Tuning a helical minibinder against an archaeal repeat protein

The starting design is a 68-residue minibinder that lays two helices and a C-terminal tail against its target, a disaggregatase related repeat protein from Archaea. All structures and binding effects here come from computation, not measurement.

Target sequence: MNRIFWIVAMTALLGTTAEAFDLTGDWEAEGADFYIRQVNDTIWWYGENSAEEPTWTSVACGTVEGDTVSVNWADVPKGNATIMGTAVLKVISEDELQLVDQTGGFGGEDWEGLKLLRINRGF

Starting design: SEIERLKRILAILRTIRDTIIEALENDGDVSPETIKKVRIFLLRIIRNLVKEIRALKRELGLPDNEVQ

Predicted starting complex, target first:
């Protein structure tokens, strides 16, 4: 009885600790800027490959479960691209995300090496 | 082509970045905050080359297959 209680309590504490990272902030990849907002388990972002004359701009919405971020993304009209898909990122640390899966062309040819690095927390 | 040459340089820069970061992480005396600053510095160098490749593709009328 006491060991089961401690196992459940430690599992609950670890789950709470796993949600300690708030991914809200400004992030950079090799060829793009991402602006991420997280509210509880829900995440949105806006991404662009240039502030001035982007060839693509994109929005995404999805969820954070543990260290896994899963989104649906779609290009929006500020840029000229018109594709959409999914992306799965792993939270490596509070300041580093690694793309681990995608559909639709997220990350381009070198998508398997794509990382996002946090520049600041934004707000 | 010039684009292919710049892409080979990009691959070299990525390898240098990974080697430097791995060395810093294994040092034990380098703070996580310092490693983060070095990661961002190396990222910014790579971003400059990516911007040059994008600009050259634009001049040549080639498709841009970058990150979404």
């Amino acid at each position: 009885m006491n060991r089961i209680f401690w196992i459940v309590a430690m599992t609950a504490l670890l789950g709470t600790t796993a949600e300690a990272f708030d991914l809200t902030g400004d992030w950079e990849a090799e060829g793009a800027d991402f602006y991420i907002r997280q509210v509880n388990d829900t995440i949105w972002w806006y991404g662009e490959n240039s502030a001035e004359e982007p060839t693509w701009t994109s929005v995404a919405c999805g969820t954070v479960e543990g260290d896994t971020v899963s989104v649906n993304w779609a290009d929006v009209p500020k840029g000229n691209a018109t594709i959409m898909g999914t992306a799965v990122l792993k939270v490596i640390s509070e300041d580093e995300l690694q793309l681990v899966d995608q559909t639709g062309g997220f990350g381009g040819e070198d998508w398997e090496g794509l990382k996002l690095l946090r520049i600041n927390r934004g707000f | 082509s010039e684009i292919e040459r710049l892409k080979r340089i990009l691959a070299i820069l990525r390898t240098i970045r990974d080697t430097i970061i791995e060395a810093l992480e294994n040092d034990g005396d380098v703070s996580p905050e310092t490693i983060k600053k070095v990661r961002i510095f190396l990222l910014r160098i790579i971003r400059n080359l990516v911007k040059e490749i994008r600009a050259l593709k634009r001049e040549l009328g080639l498709p841009d297959n970058e990150v979404q």

On the binder's first helix, Arg14 and Arg17 form salt bridges with target Glu30, and Arg14 also reaches target Asp110. Along the second, Lys36, Arg39, Arg44, Arg47 and Arg58 pair with acidic target residues, while Ile40, Leu43 and Ile46 provide packing. The tail rests near target Trp56. Each design is built from, and compared with, the best so far, called the baseline. Mutations always refer to the binder.

1. Our model estimates that p.Leu43Lys + p.Arg47Lys + p.Asn65Lys + p.Val67Thr greatly diminishes binding. In the baseline, Leu43 lies against target Glu28, Glu30 and Leu117, and Arg47 engages both acids and backbone nearby. The variant cannot be placed reliably. Disturbing this patch is a plausible cause, though the tail changes too.

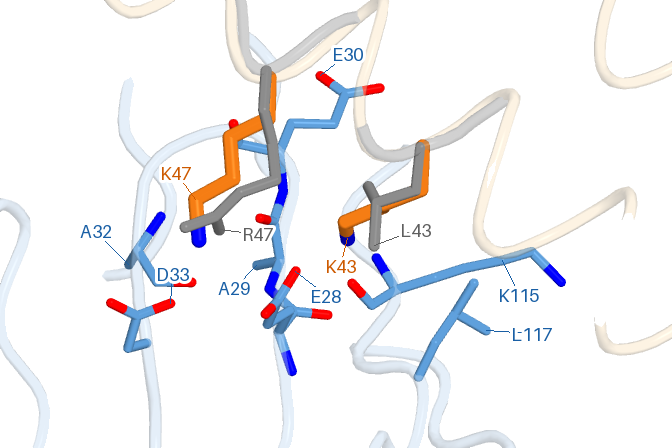
Overlay of p.Arg47Lys + p.Leu43Lys on the baseline pose near target Glu28, Glu30 and Asp33, with old side chains gray, new ones orange and target residues blue. Only one of the repeated predictions is pictured each time, with dashes for its possible hydrogen bonds; the text goes by what most predictions agree on, which may be fewer bonds.

2. The p.Gln68Asn variant is predicted to bind about as well as the baseline, which stays. The shorter amide at the tail's tip keeps target Trp56 and Phe106 but loses Trp73, suggesting that this last contact matters little.

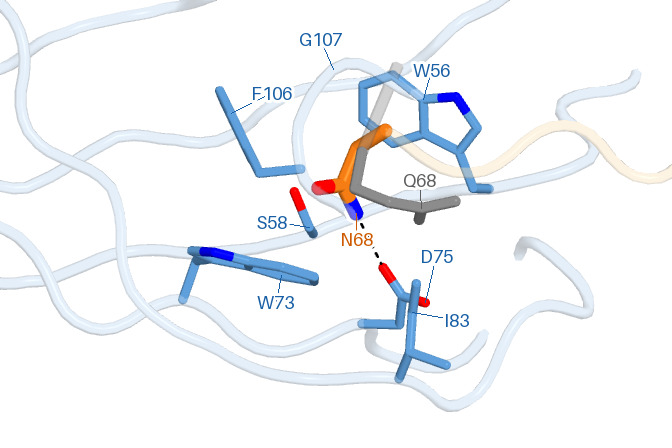
The p.Gln68Asn site with target Trp56, Trp73 and Phe106.

3. Predicted binding after p.Arg14Glu + p.Leu43Tyr + p.Arg44Lys + p.Glu66Gln: sharply reduced. No trustworthy arrangement emerges. Glutamate may be repelled by target Glu30 and Asp110, the former partners of Arg14, and tyrosine may crowd the Leu43 site, but neither effect is isolated.

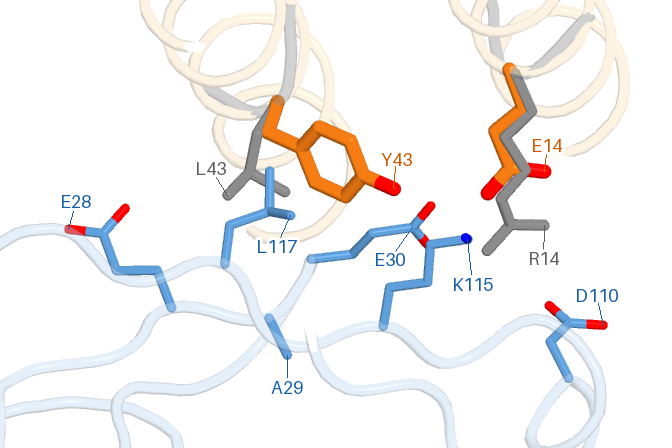
Overlay of p.Leu43Tyr + p.Arg14Glu on the baseline pose near target Glu30, Asp110 and Leu117.

4. Basically, p.Leu43Asp + p.Val67Asp pushes predicted binding far downward. Carboxylates replace hydrophobic side chains, one beside target Glu28 and Glu30, the other against target Trp56. Both settings probably disfavor a negative charge, and the binder's position becomes uncertain.

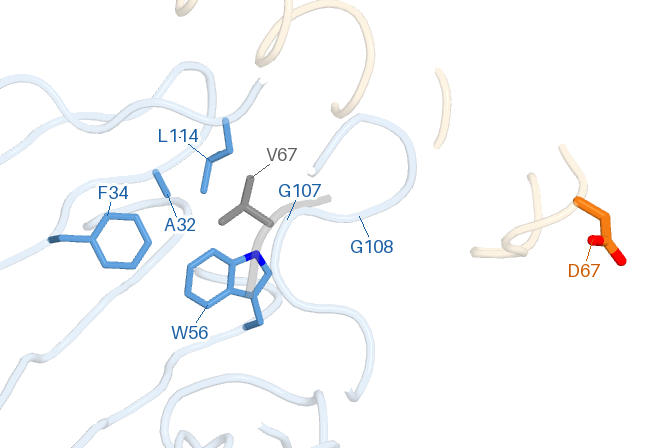
Overlay of p.Val67Asp on the baseline pose near target Phe34 and Trp56.

5. Our model estimates that p.Arg17Asp severely weakens binding. This single first-helix mutation puts an acid where arginine pairs with target Glu30, leaving no dependable complex. Repulsion is a likely contributor, beyond any cost of losing the salt bridge.

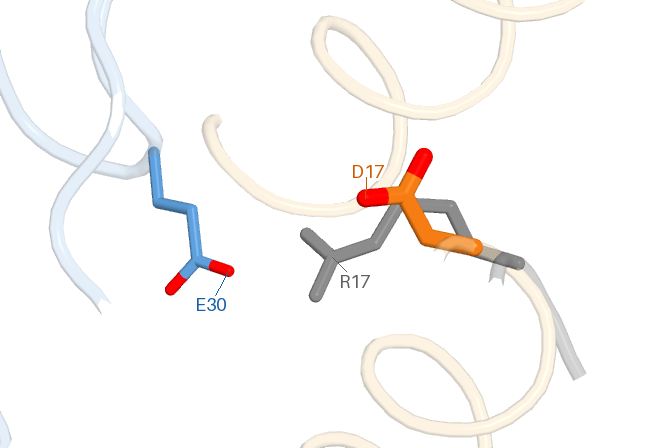
Overlay of p.Arg17Asp on the baseline pose near target Glu30.

6. The p.Arg14Tyr + p.Arg39Met variant is expected to bind far worse. Neutral side chains cannot keep the salt bridges from Arg14 to target Glu30 and Asp110, or from Arg39 to target Glu96. Either loss might explain why the binder finds no clear seat.

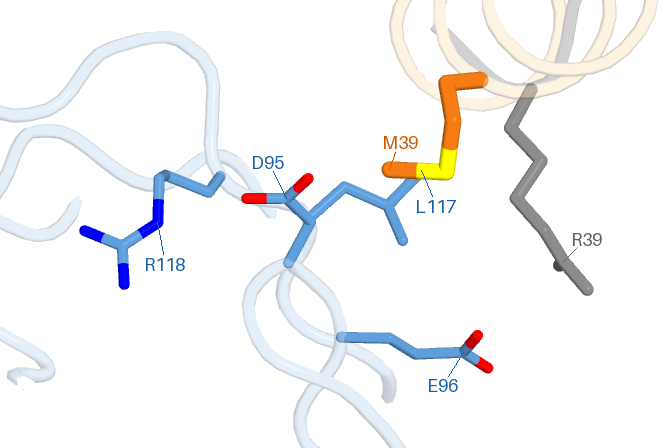
Overlay of p.Arg39Met on the baseline pose near target Glu96 and Leu117.

7. Computed binding after p.Val50Leu + p.Asp64Ser: much reduced. In the baseline, Val50 on the second helix grazes target Glu30 and Gly31, and tail residue Asp64 hydrogen-bonds to target Thr55. Crowding or a lost bond could be responsible, but the variant's placement is too uncertain to tell.

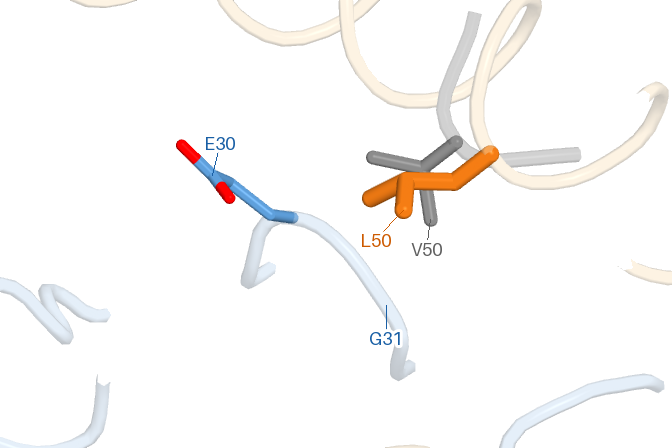
The p.Val50Leu site with target Glu30 and Gly31.

8. Basically, p.Lys36Ala + p.Leu43Ala + p.Glu66Asp + p.Val67Ser drives modelled binding steeply down. Every side chain shrinks, and no convincing fit remains. The design probably misses some combination of the Lys36 bridge to target Asp95, the packing of Leu43 and the Val67 contact with target Trp56.

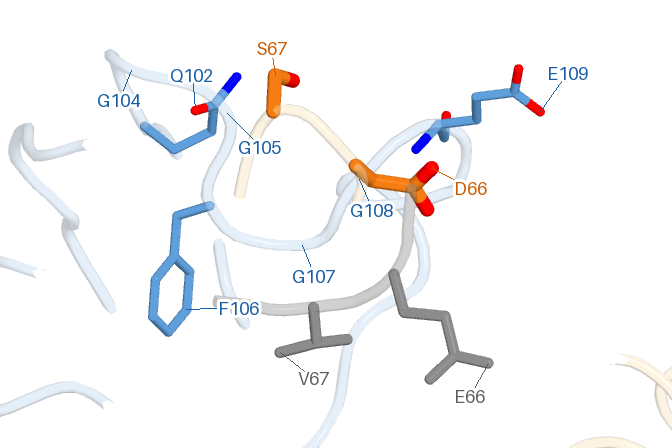
Overlay of p.Val67Ser + p.Glu66Asp on the baseline pose near target Phe106, Gly107 and Gly108.

9. Our model estimates that p.Arg44Lys + p.Glu66Thr greatly diminishes binding. Lysine preserves the salt bridge to target Glu28, while position 66 shifts from brushing target Gly31, Asn49 and Trp56 to brushing Gly107, Gly108 and Glu109. These contacts do not explain so large a drop.

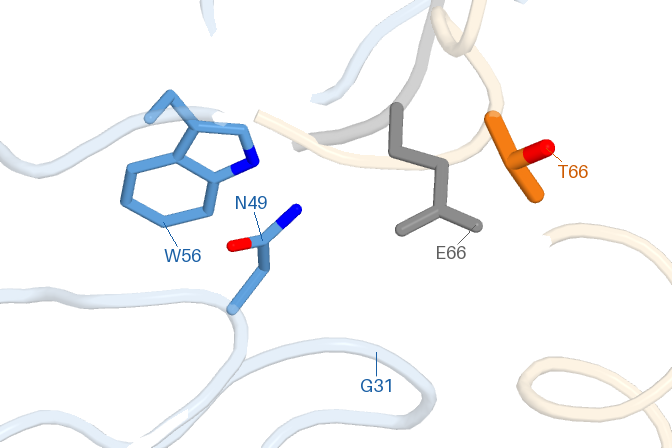
The p.Glu66Thr site with target Gly31, Asn49 and Trp56.

10. The p.Glu66Arg variant is predicted to bind better. Where glutamate hardly reaches the surface, arginine lies against target Trp56, Ile83 and Gly108 and forms a salt bridge with Asp75. Its length and positive charge appear to anchor the tail. This becomes the baseline.

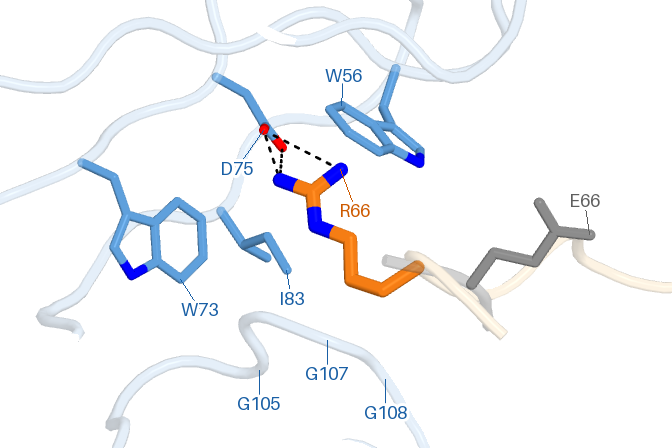
The p.Glu66Arg site with target Trp56, Asp75 and Ile83.

11. Predicted binding after p.Lys36His + p.Arg54Phe: improved. His36 stays against target Asp95, trading the salt bridge for a hydrogen bond to the backbone of target Arg118. Farther along the second helix, Phe54 replaces hydrogen bonds to the backbone of target Gly31 and Asn49 with packing that extends to Ser50 and Ala51. A flat ring may suit those loops, but the credit cannot be divided. Both mutations carry forward.

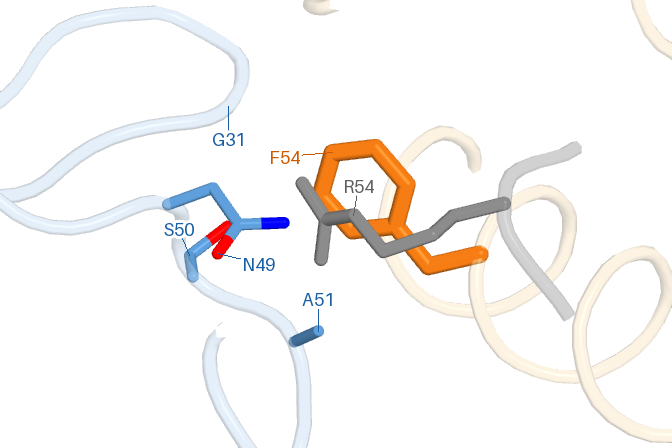
The p.Arg54Phe site with target Gly31, Asn49, Ser50 and Ala51.

12. Basically, p.Arg47Lys pushes expected binding downward. Lysine still pairs with target Glu28 and Asp33 but loses the hydrogen bonds to the backbone of target Ala29 and Ala32. Charge alone seems insufficient here: arginine's branched guanidinium group can donate hydrogen bonds over a wider span.

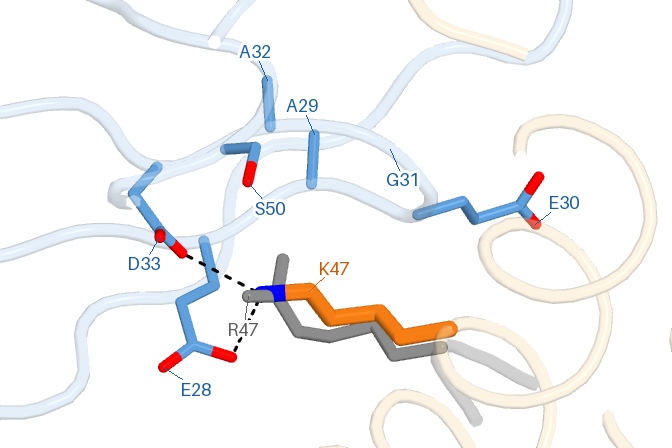
The p.Arg47Lys site with target Glu28, Ala29, Ala32 and Asp33.

13. Our model estimates that p.Arg39Lys + p.Arg44His + p.Asn65Gly + p.Val67Phe boosts binding. Lys39 keeps target Glu96 and Leu117 without arginine's close approach to target Lys115, possibly easing repulsion. His44 meets target Glu28 through a hydrogen bond instead of a salt bridge. Tail positions 65 and 67 make only glancing contact, before and after. No mutation is isolated, and all four enter the baseline.

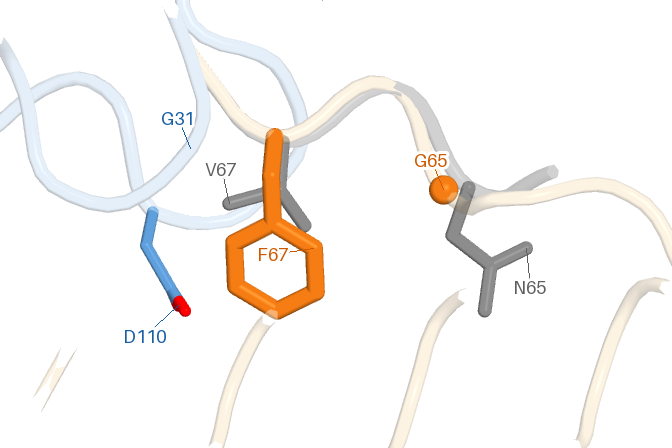
The p.Val67Phe + p.Asn65Gly sites with target Gly31 and Asp110.

14. The p.Leu43Asp variant is predicted to bind far worse. Aspartate retains target Leu117 but loses the packing against target Glu28 and Glu30, which probably repel it. Leucine, by contrast, can rest on the carbon stems of these glutamates. This mutation alone could account for the result of design 4.

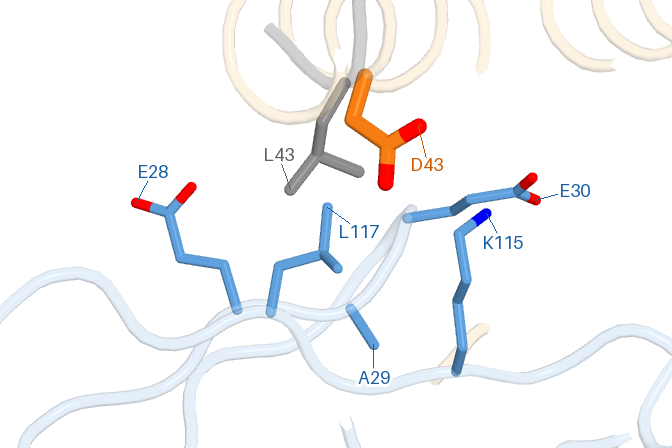
The p.Leu43Asp site with target Glu28, Glu30 and Leu117.

15. Computed binding after p.Arg17Tyr + p.Phe67Trp: essentially unchanged, so the baseline stays. Tyr17 gives up the bridge to target Glu30 and leans on target Lys115, while Trp67 makes fuller contact than phenylalanine, meeting target Trp56, Phe106 and Gly107. Gains may offset losses, or position 17 may tolerate a neutral residue better than an acid.

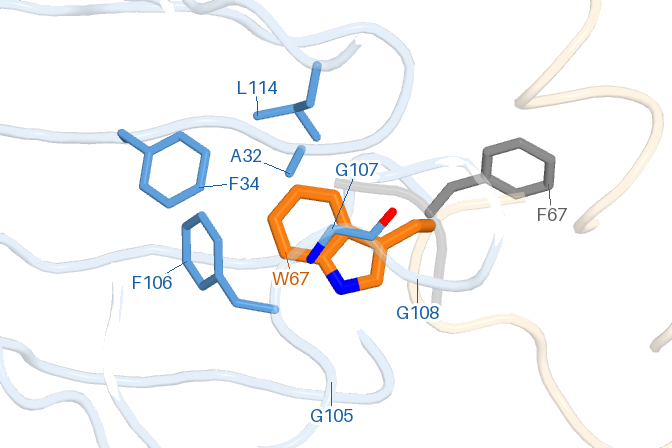
The p.Phe67Trp site with target Phe106 and Gly107.

16. Basically, p.Arg66Leu lowers predicted binding. Leucine holds on to target Ile83 but loses Trp56 and the salt bridge to Asp75. Hydrophobicity apparently cannot substitute for arginine's reach and charge.

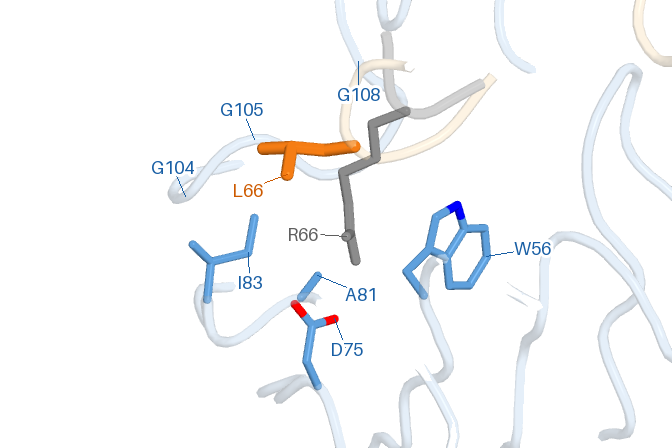
The p.Arg66Leu site with target Trp56, Asp75 and Ile83.

17. Our model estimates that p.Arg14Lys + p.Ile40Arg sharply diminishes binding. Lys14 keeps target Glu30 but loses Asp110. Arg40 preserves the packing against target Leu117 and Ile119 and adds a bridge to Glu28. Nearby, binder Leu43 and Arg47 gain contact with target Ala29, while binder Val50 leaves target Glu30. Either mutation may be responsible, and a new salt bridge evidently guarantees no gain.

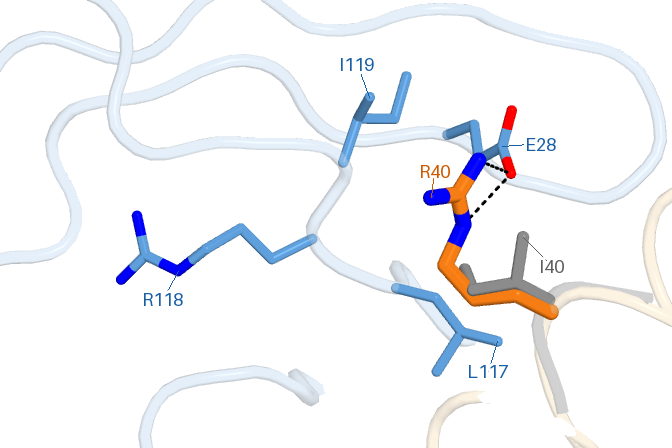
The p.Ile40Arg site with target Glu28, Leu117 and Ile119.

The best overall is design 13, which has a confidently modelled interface and is predicted to bind far better than the start. It carries p.Lys36His + p.Arg39Lys + p.Arg44His + p.Arg54Phe + p.Asn65Gly + p.Glu66Arg + p.Val67Phe.

Final design: SEIERLKRILAILRTIRDTIIEALENDGDVSPETIHKVKIFLLHIIRNLVKEIFALKRELGLPDGRFQ

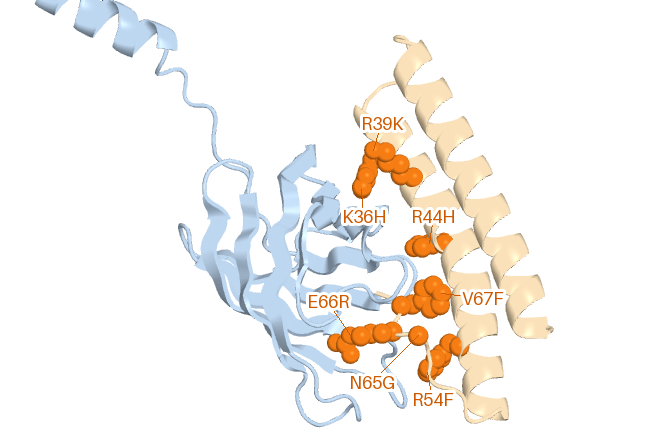
The final complex, with the target pale blue, the binder pale orange and side chains that differ from the start as orange spheres.

The predictions favor a binder that meets this acidic surface with positive side chains around a hydrophobic center. Single mutations give the clearest support for leucine at 43, against target Glu28, Glu30 and Leu117; arginine at 47, engaging target acids and backbone together; and arginine at 66, linking target Trp56, Asp75 and Ile83. With less certainty, combined mutations favor keeping binder Arg14 and Ile40 and adopting His36, Lys39, His44 and Phe54. The tail's last two positions appear more forgiving. The predictions argue against acids at binder positions 17 and 43, against leucine in place of arginine at 66, and against treating lysine as interchangeable with arginine where the side chain also bonds to the target's backbone.